Designing an antibody against PilZ

How can one antibody cover exposed hydrophobic side chains while also satisfying the charges and backbone groups around them? This site on PilZ, a pilus assembly protein from Pseudomonas, mixes phenylalanine, proline and leucine with carboxylates and arginines. All structures and binding outcomes here are computed predictions, and none comes from an experiment.

Target sequence: MSATSVNSPAQLDYGLDTPTGRITRSAECRIGLEQVENDPFCFAIRVPAPLPEDLEQARTLVLRVEGRRLQGTVRHSERLEDDSLRLVVEPD

Starting antibody Fv: VH: QVQLQESGPGLVKPSETLSLTCTVSGFSVEFNHWHWVRQAPGKGLEWLGVILILGRTLYNTPFTSRLTISVDTSKNQFSLKLSSVTAADTAVYYCARQNRSYFDHWGQGTLVTVSS VL: EIVLTQSPDFQSVTPKEKVTITCRASQSTDAPVHWYQQKPDQSPKLLIKHTSELHSGIPSRFSGSGSGTDFTLTINSLEAEDAATYYCQQLYDNTFTFGQGTKLEIK

Backbone model:
Amino acid sequence: MSATSVNSPAQLDYGLDTPTGRITRSAECRIGLEQVENDPFCFAIRVPAPLPEDLEQARTLVLRVEGRRLQGTVRHSERLEDDSLRLVVEPD
Amino acid sequence: QVQLQESGPGLVKPSETLSLTCTVSGFSVEFNHWHWVRQAPGKGLEWLGVILILGRTLYNTPFTSRLTISVDTSKNQFSLKLSSVTAADTAVYYCARQNRSYFDHWGQGTLVTVSS
Amino acid sequence: EIVLTQSPDFQSVTPKEKVTITCRASQSTDAPVHWYQQKPDQSPKLLIKHTSELHSGIPSRFSGSGSGTDFTLTINSLEAEDAATYYCQQLYDNTFTFGQGTKLEIK
Repeated sequence: MSATSVNSPAQLDYGLDTPTGRITRSAECRIGLEQVENDPFCFAIRVPAPLPEDLEQARTLVLRVEGRRLQGTVRHSERLEDDSLRLVVEPD
Repeated sequence: QVQLQESGPGLVKPSETLSLTCTVSGFSVEFNHWHWVRQAPGKGLEWLGVILILGRTLYNTPFTSRLTISVDTSKNQFSLKLSSVTAADTAVYYCARQNRSYFDHWGQGTLVTVSS
Repeated sequence: EIVLTQSPDFQSVTPKEKVTITCRASQSTDAPVHWYQQKPDQSPKLLIKHTSELHSGIPSRFSGSGSGTDFTLTINSLEAEDAATYYCQQLYDNTFTFGQGTKLEIK
């Protein structure tokens, strides 16, 4: 079974590694939620273009959507043909 | 401060359906994976199943024909139904929250006795 | 299906002793093992995550190690409050598996 994606307003806090240490960025955007066919314990977030700065390099993610807070590790990301970004996240 | 609390009848007759609810506070039930684990008296922990973040369920093999796990987002709860119970289903039932591949929060557990 | 087999099933121990509990997986995976403590009439409590990482608030006398099929939980200087049953746990092939438990009692 797959969930229908919904464009929902969300707040993203995401962490990435730099040579001088870990930094965190914040963005407000709309997201869709998707199942990950081969990994039921992960979910995917689709973020439409234009993308928040450095989102492709995110290693960790805190998502606030519809009054809920999700936290997890970004396992990988992929730029899609419509220039959106799909991030596969394992929840904490 | 995430908290989980099991509730439901402590006594169930054989052949009937065991029904329990876990109430979650301090965290939204809609955006995580939620588990049921049980422990027969004097025995070890036995994983029953999970309702995943997007609503899919996975059940431990022995329970696939009898177990249903569901979520009620309006009450911030998830529930267990186990049909056709026998004395072997007498146990303390725990709800638990998954983090990565481990369980970081547990309810206090509720004893369910299956007896005539 | 993974079976986790703990040793010993039961051990009577003296305070201050070093205690080692083993957990053996029926096949080798890349999955970590996690450890829980359960005191009488209480729910399980996470001790060690990811094989060797101490969970927040857990005393440093607890440690974990292992890889492949063989994992251990060590209590370096046992305290009376450590009398409990200990479980290992693994997620593999979409299934959560617990070991059968190791009960520690104080002599």

Numbering runs sequentially along each chain. At the start, target F41 is surrounded by heavy-chain H33, L52, L58 and Q98 and light-chain L91, N94 and F96. Each trial mutates the reference, meaning the best design so far, and is compared with it.

What does heavy-chain L52W do in CDR-H2? Result: it comes out far behind in the prediction. The leucine rests against target P40 and F41, whereas the tryptophan variant has no reliably modelled binding position. The space beside those two rings is probably too tight for an indole.

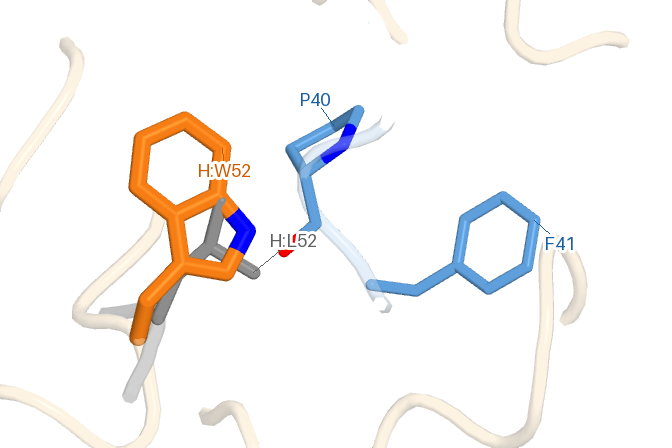
Heavy-chain L52W beside target P40 and F41, with the old side chain gray, the new one orange and target residues blue. Throughout, dashed lines are the polar contacts of just the one model drawn; the text follows the consensus of the predictions, so the two can differ.

How does heavy-chain I53R, one position along, fare? Result: the prediction puts it far behind. Isoleucine contacts target F43 and L70, and with arginine no dependable complex emerges. A likely reason is the cost of burying a charge against hydrophobic side chains.

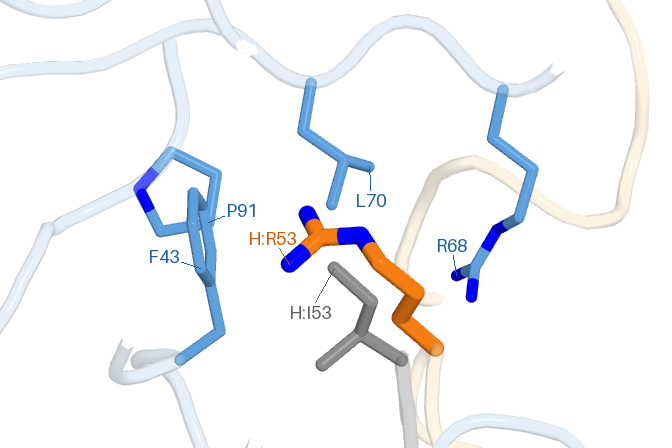
Heavy-chain I53R with target F43, R68, L70 and P91.

What follows from heavy-chain E30L in CDR-H1? Result: it comes out far ahead in the prediction and becomes the reference. Glutamate forms a salt bridge with target R68 but also sits near the negative charge of target E66. Leucine keeps the packing against R68 and adds target M1. Heavy-chain N32 gains a hydrogen bond to the backbone of target D92, the heavy-chain I53 backbone gains one to target R68, and heavy-chain V50 reaches target F41. Some packing on target L70, F43 and E34 is lost. Relief from repulsion and the new contacts together seem to outweigh the salt bridge.

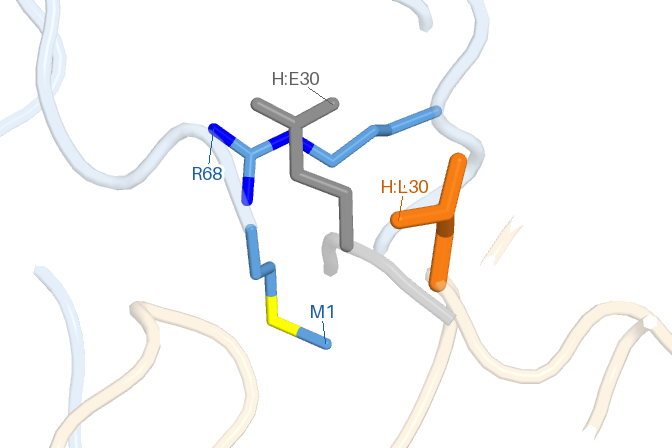
Heavy-chain E30L with target M1 and R68.

What if CDR-H3 takes heavy-chain Q98M and R100W together? Result: the pair falls far behind in the prediction. In the reference, Q98 lies against target F41, while R100 lies against target E90 and makes a backbone-to-backbone hydrogen bond with target P91. The variant cannot be placed with confidence, and this trial does not separate the two mutations.

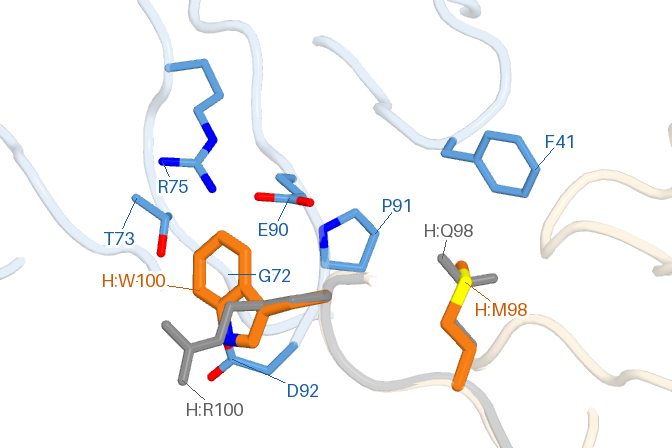
Heavy-chain Q98M and R100W laid onto the reference pose, with target residues including F41, E90, P91 and D92.

How does heavy-chain N32F in CDR-H1 compare? Result: it comes out behind in the prediction. Asparagine hydrogen-bonds to the backbone of target D92, a residue that phenylalanine only grazes. Target P91 also loses its packing with heavy-chain I53 and its backbone bond with heavy-chain R100. The position appears to need a polar group.

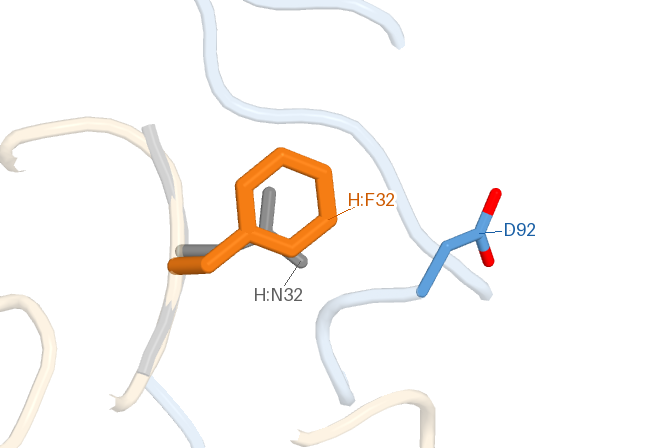
Heavy-chain N32F with target D92.

And heavy-chain V29M, in the same loop? Result: it trails the reference by a wide margin in the prediction. Neither side chain touches the target steadily, so the effect is presumably indirect, perhaps through loop shape. Heavy-chain F31 gains packing on target L33, V65 and L70, but the hydrogen bonds from heavy-chain N32 and I53 disappear, as does the contact of I53 with target L70.

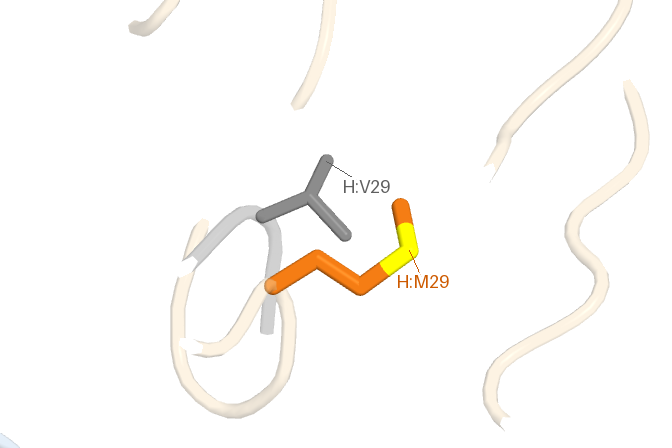
Heavy-chain V29M, with no target residue close enough to draw.

What about pairing heavy-chain Q98M with R100Y? Result: this variant lands far behind in the prediction. The original residues contact target F41, E90 and P91, while their replacements give no trustworthy arrangement to inspect. Either mutation, or both, could be responsible.

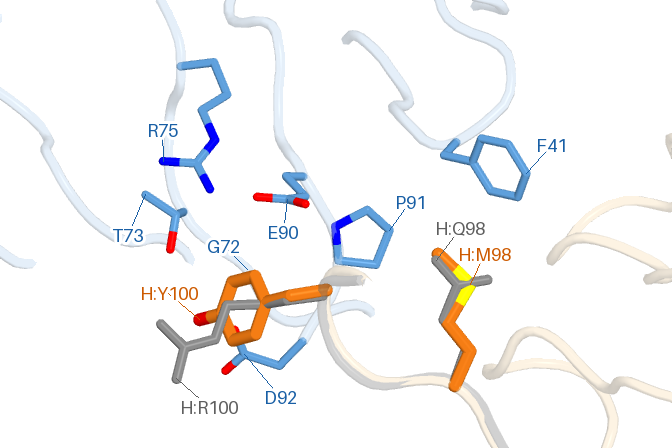
Heavy-chain Q98M and R100Y laid onto the reference pose, with target residues including F41, E90, P91 and D92.

Where does heavy-chain L52Y stand? Result: far behind in the prediction. Leucine's fit against target P40 and F41 gives way to an uncertain placement, as it does with tryptophan. Both outcomes suggest too little room for a large aromatic side chain.

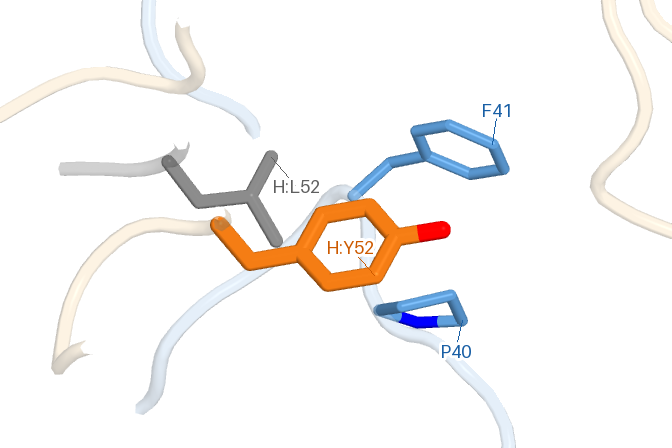
Heavy-chain L52Y with target P40 and F41.

What does heavy-chain R100F do alone? Result: the prediction leaves it far behind. Arginine contacts target E90 and P91, and the phenylalanine variant has no well-defined docking. An aromatic replacement here can therefore set this reference back without heavy-chain Q98M, possibly because a nonpolar ring suits the acidic surroundings poorly.

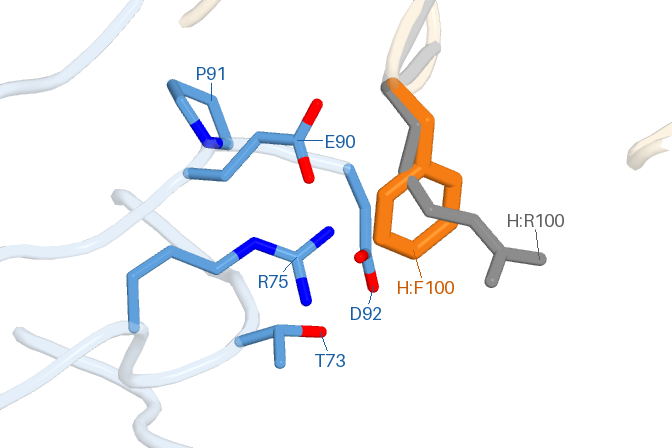
Heavy-chain R100F laid onto the reference pose, with target T73, R75, E90, P91 and D92.

What comes of heavy-chain L30V? Result: it comes out far behind in the prediction. Valine still touches target R68 but no longer reaches target M1, and the heavy-chain I53 backbone loses its hydrogen bond to R68. Removing the original negative charge is apparently only part of the story, with leucine's reach also mattering.

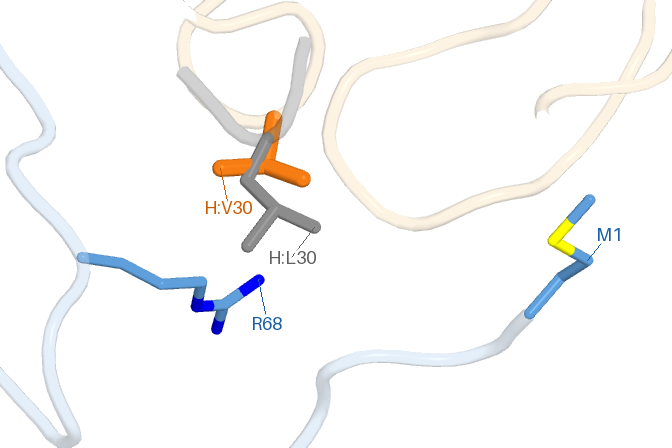
Heavy-chain L30V with target M1 and R68.

How does heavy-chain S101R in CDR-H3 fare? Result: it comes out ahead in the prediction and joins E30L in the reference. Serine only brushes target E90, whereas arginine lies against it and forms salt bridges with both target D39 and E90. A long, positive side chain seems well matched to this acidic pair, even though heavy-chain V50 loses contact with target F41.

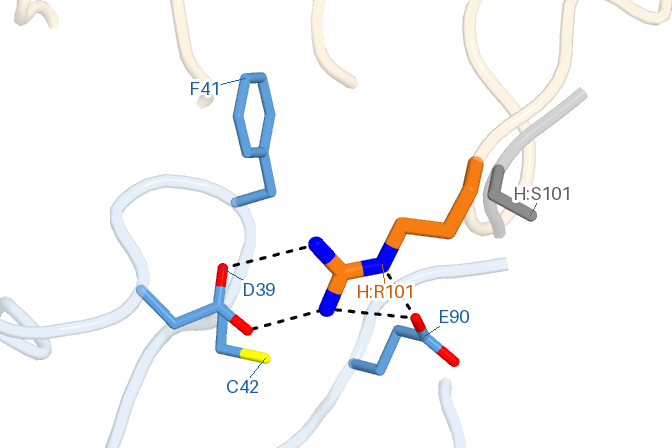
Heavy-chain S101R with target D39, F41, C42 and E90.

What happens with heavy-chain R101H? Result: the design drops far behind in the prediction. The salt bridges give way to a hydrogen bond with target E90. Heavy-chain R100 also trades its backbone bond with target P91 for a hydrogen bond to target T73 and a salt bridge with target D92. Histidine is shorter and mostly neutral, which probably keeps it from bridging the acidic pair.

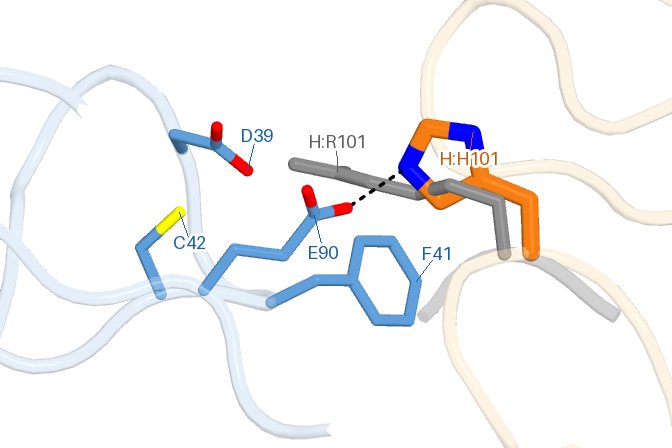
Heavy-chain R101H with target D39, F41, C42 and E90.

And heavy-chain R100Y, now with R101 beside it? Result: it finishes behind in the prediction. Tyrosine keeps the contact with target E90 and the backbone bond with target P91, adding packing on target P91 and D92 and a hydrogen bond to target T73. These contacts do not explain the setback, though losing a positive charge near carboxylates may contribute.

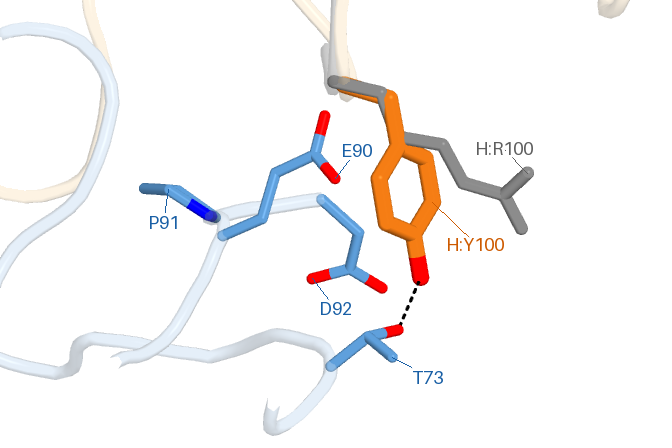
Heavy-chain R100Y with target T73, E90, P91 and D92.

What do heavy-chain S28F and F31D do together in CDR-H1? Result: the prediction puts the pair ahead, and both enter the reference. S28 has no steady target contact, and F28 only skims target G67 and R68. D31 retains the phenylalanine's contacts with target R68 and R69, adds target L70 and hydrogen-bonds to the R69 backbone. Heavy-chain H33 also gains packing on target P91. Aspartate plausibly suits this arginine-bearing strand, but neither mutation is tested alone, so the credit belongs to the pair.

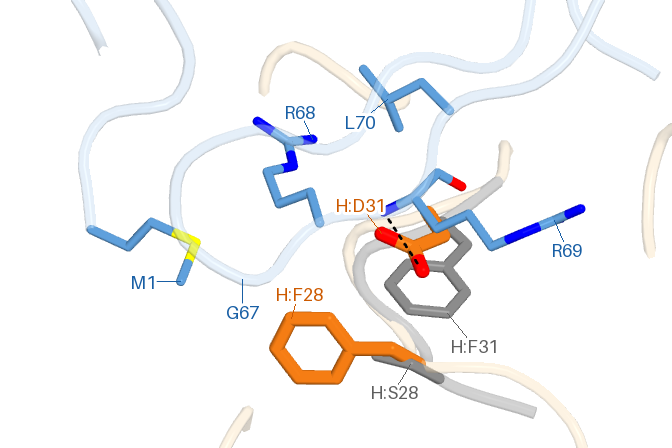
Heavy-chain S28F and F31D with target M1, G67, R68, R69 and L70.

How does heavy-chain L54W in CDR-H2 compare? Result: it comes out behind in the prediction. Leucine touches target A3, L33, Q35 and F43; tryptophan keeps the last two and exchanges the others for target E34. Heavy-chain D31 loses its contact with target L70, and heavy-chain H33 its contact with target P91, suggesting that the larger ring shifts the neighboring interface.

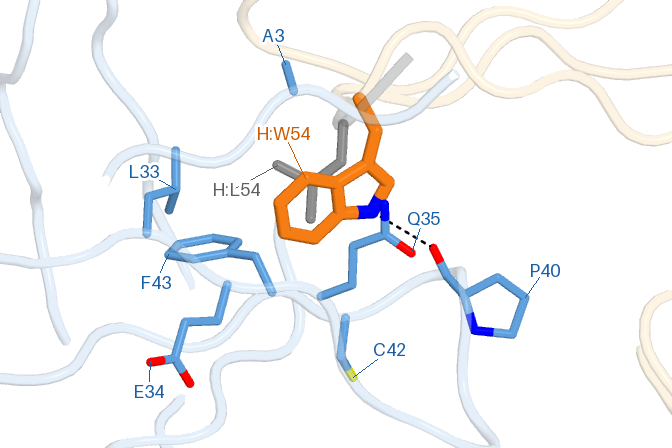
Heavy-chain L54W with target residues including A3, L33, E34, Q35 and F43.

The best design overall carries heavy-chain S28F, E30L, F31D and S101R. It comes out far ahead of the start in the prediction, with a confidently modelled interface.

Final sequence: VH: QVQLQESGPGLVKPSETLSLTCTVSGFFVLDNHWHWVRQAPGKGLEWLGVILILGRTLYNTPFTSRLTISVDTSKNQFSLKLSSVTAADTAVYYCARQNRRYFDHWGQGTLVTVSS VL: EIVLTQSPDFQSVTPKEKVTITCRASQSTDAPVHWYQQKPDQSPKLLIKHTSELHSGIPSRFSGSGSGTDFTLTINSLEAEDAATYYCQQLYDNTFTFGQGTKLEIK

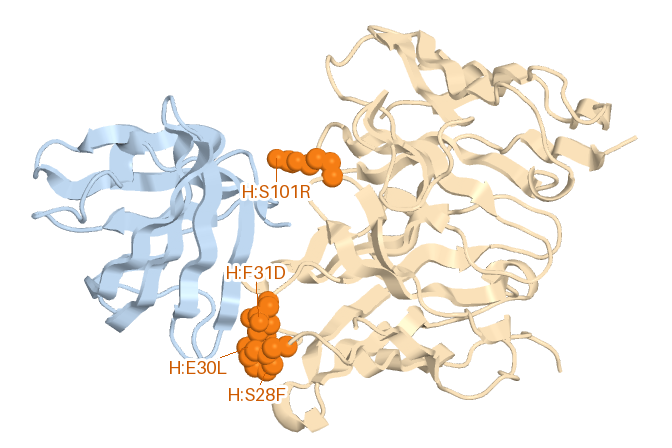
The final complex, with the target pale blue, the antibody pale orange and side chains that differ from the start as orange spheres.

What does this target want from a binder? The predictions favor a design that encloses target F41 with heavy-chain H33, L52, L58 and Q98 and light-chain L91, N94 and F96, although most of these are not varied here. They favor aliphatic side chains at heavy-chain L30, I53 and L54, and a hydrogen-bonding asparagine at heavy-chain 32. Arginines at heavy-chain 100 and 101 suit the acidic region around target D39 and E90, while heavy-chain D31, introduced with F28, engages the strand at target R68 to L70.

In the heavy chain, the predictions argue against large aromatics at 32, 52, 54 and 100, arginine at 53, methionine at 29, glutamate or valine at 30, and serine or histidine at 101. Extra contacts alone do not ensure better predicted binding, and the favored designs keep their hydrogen bonds to the backbone of target P91 and D92.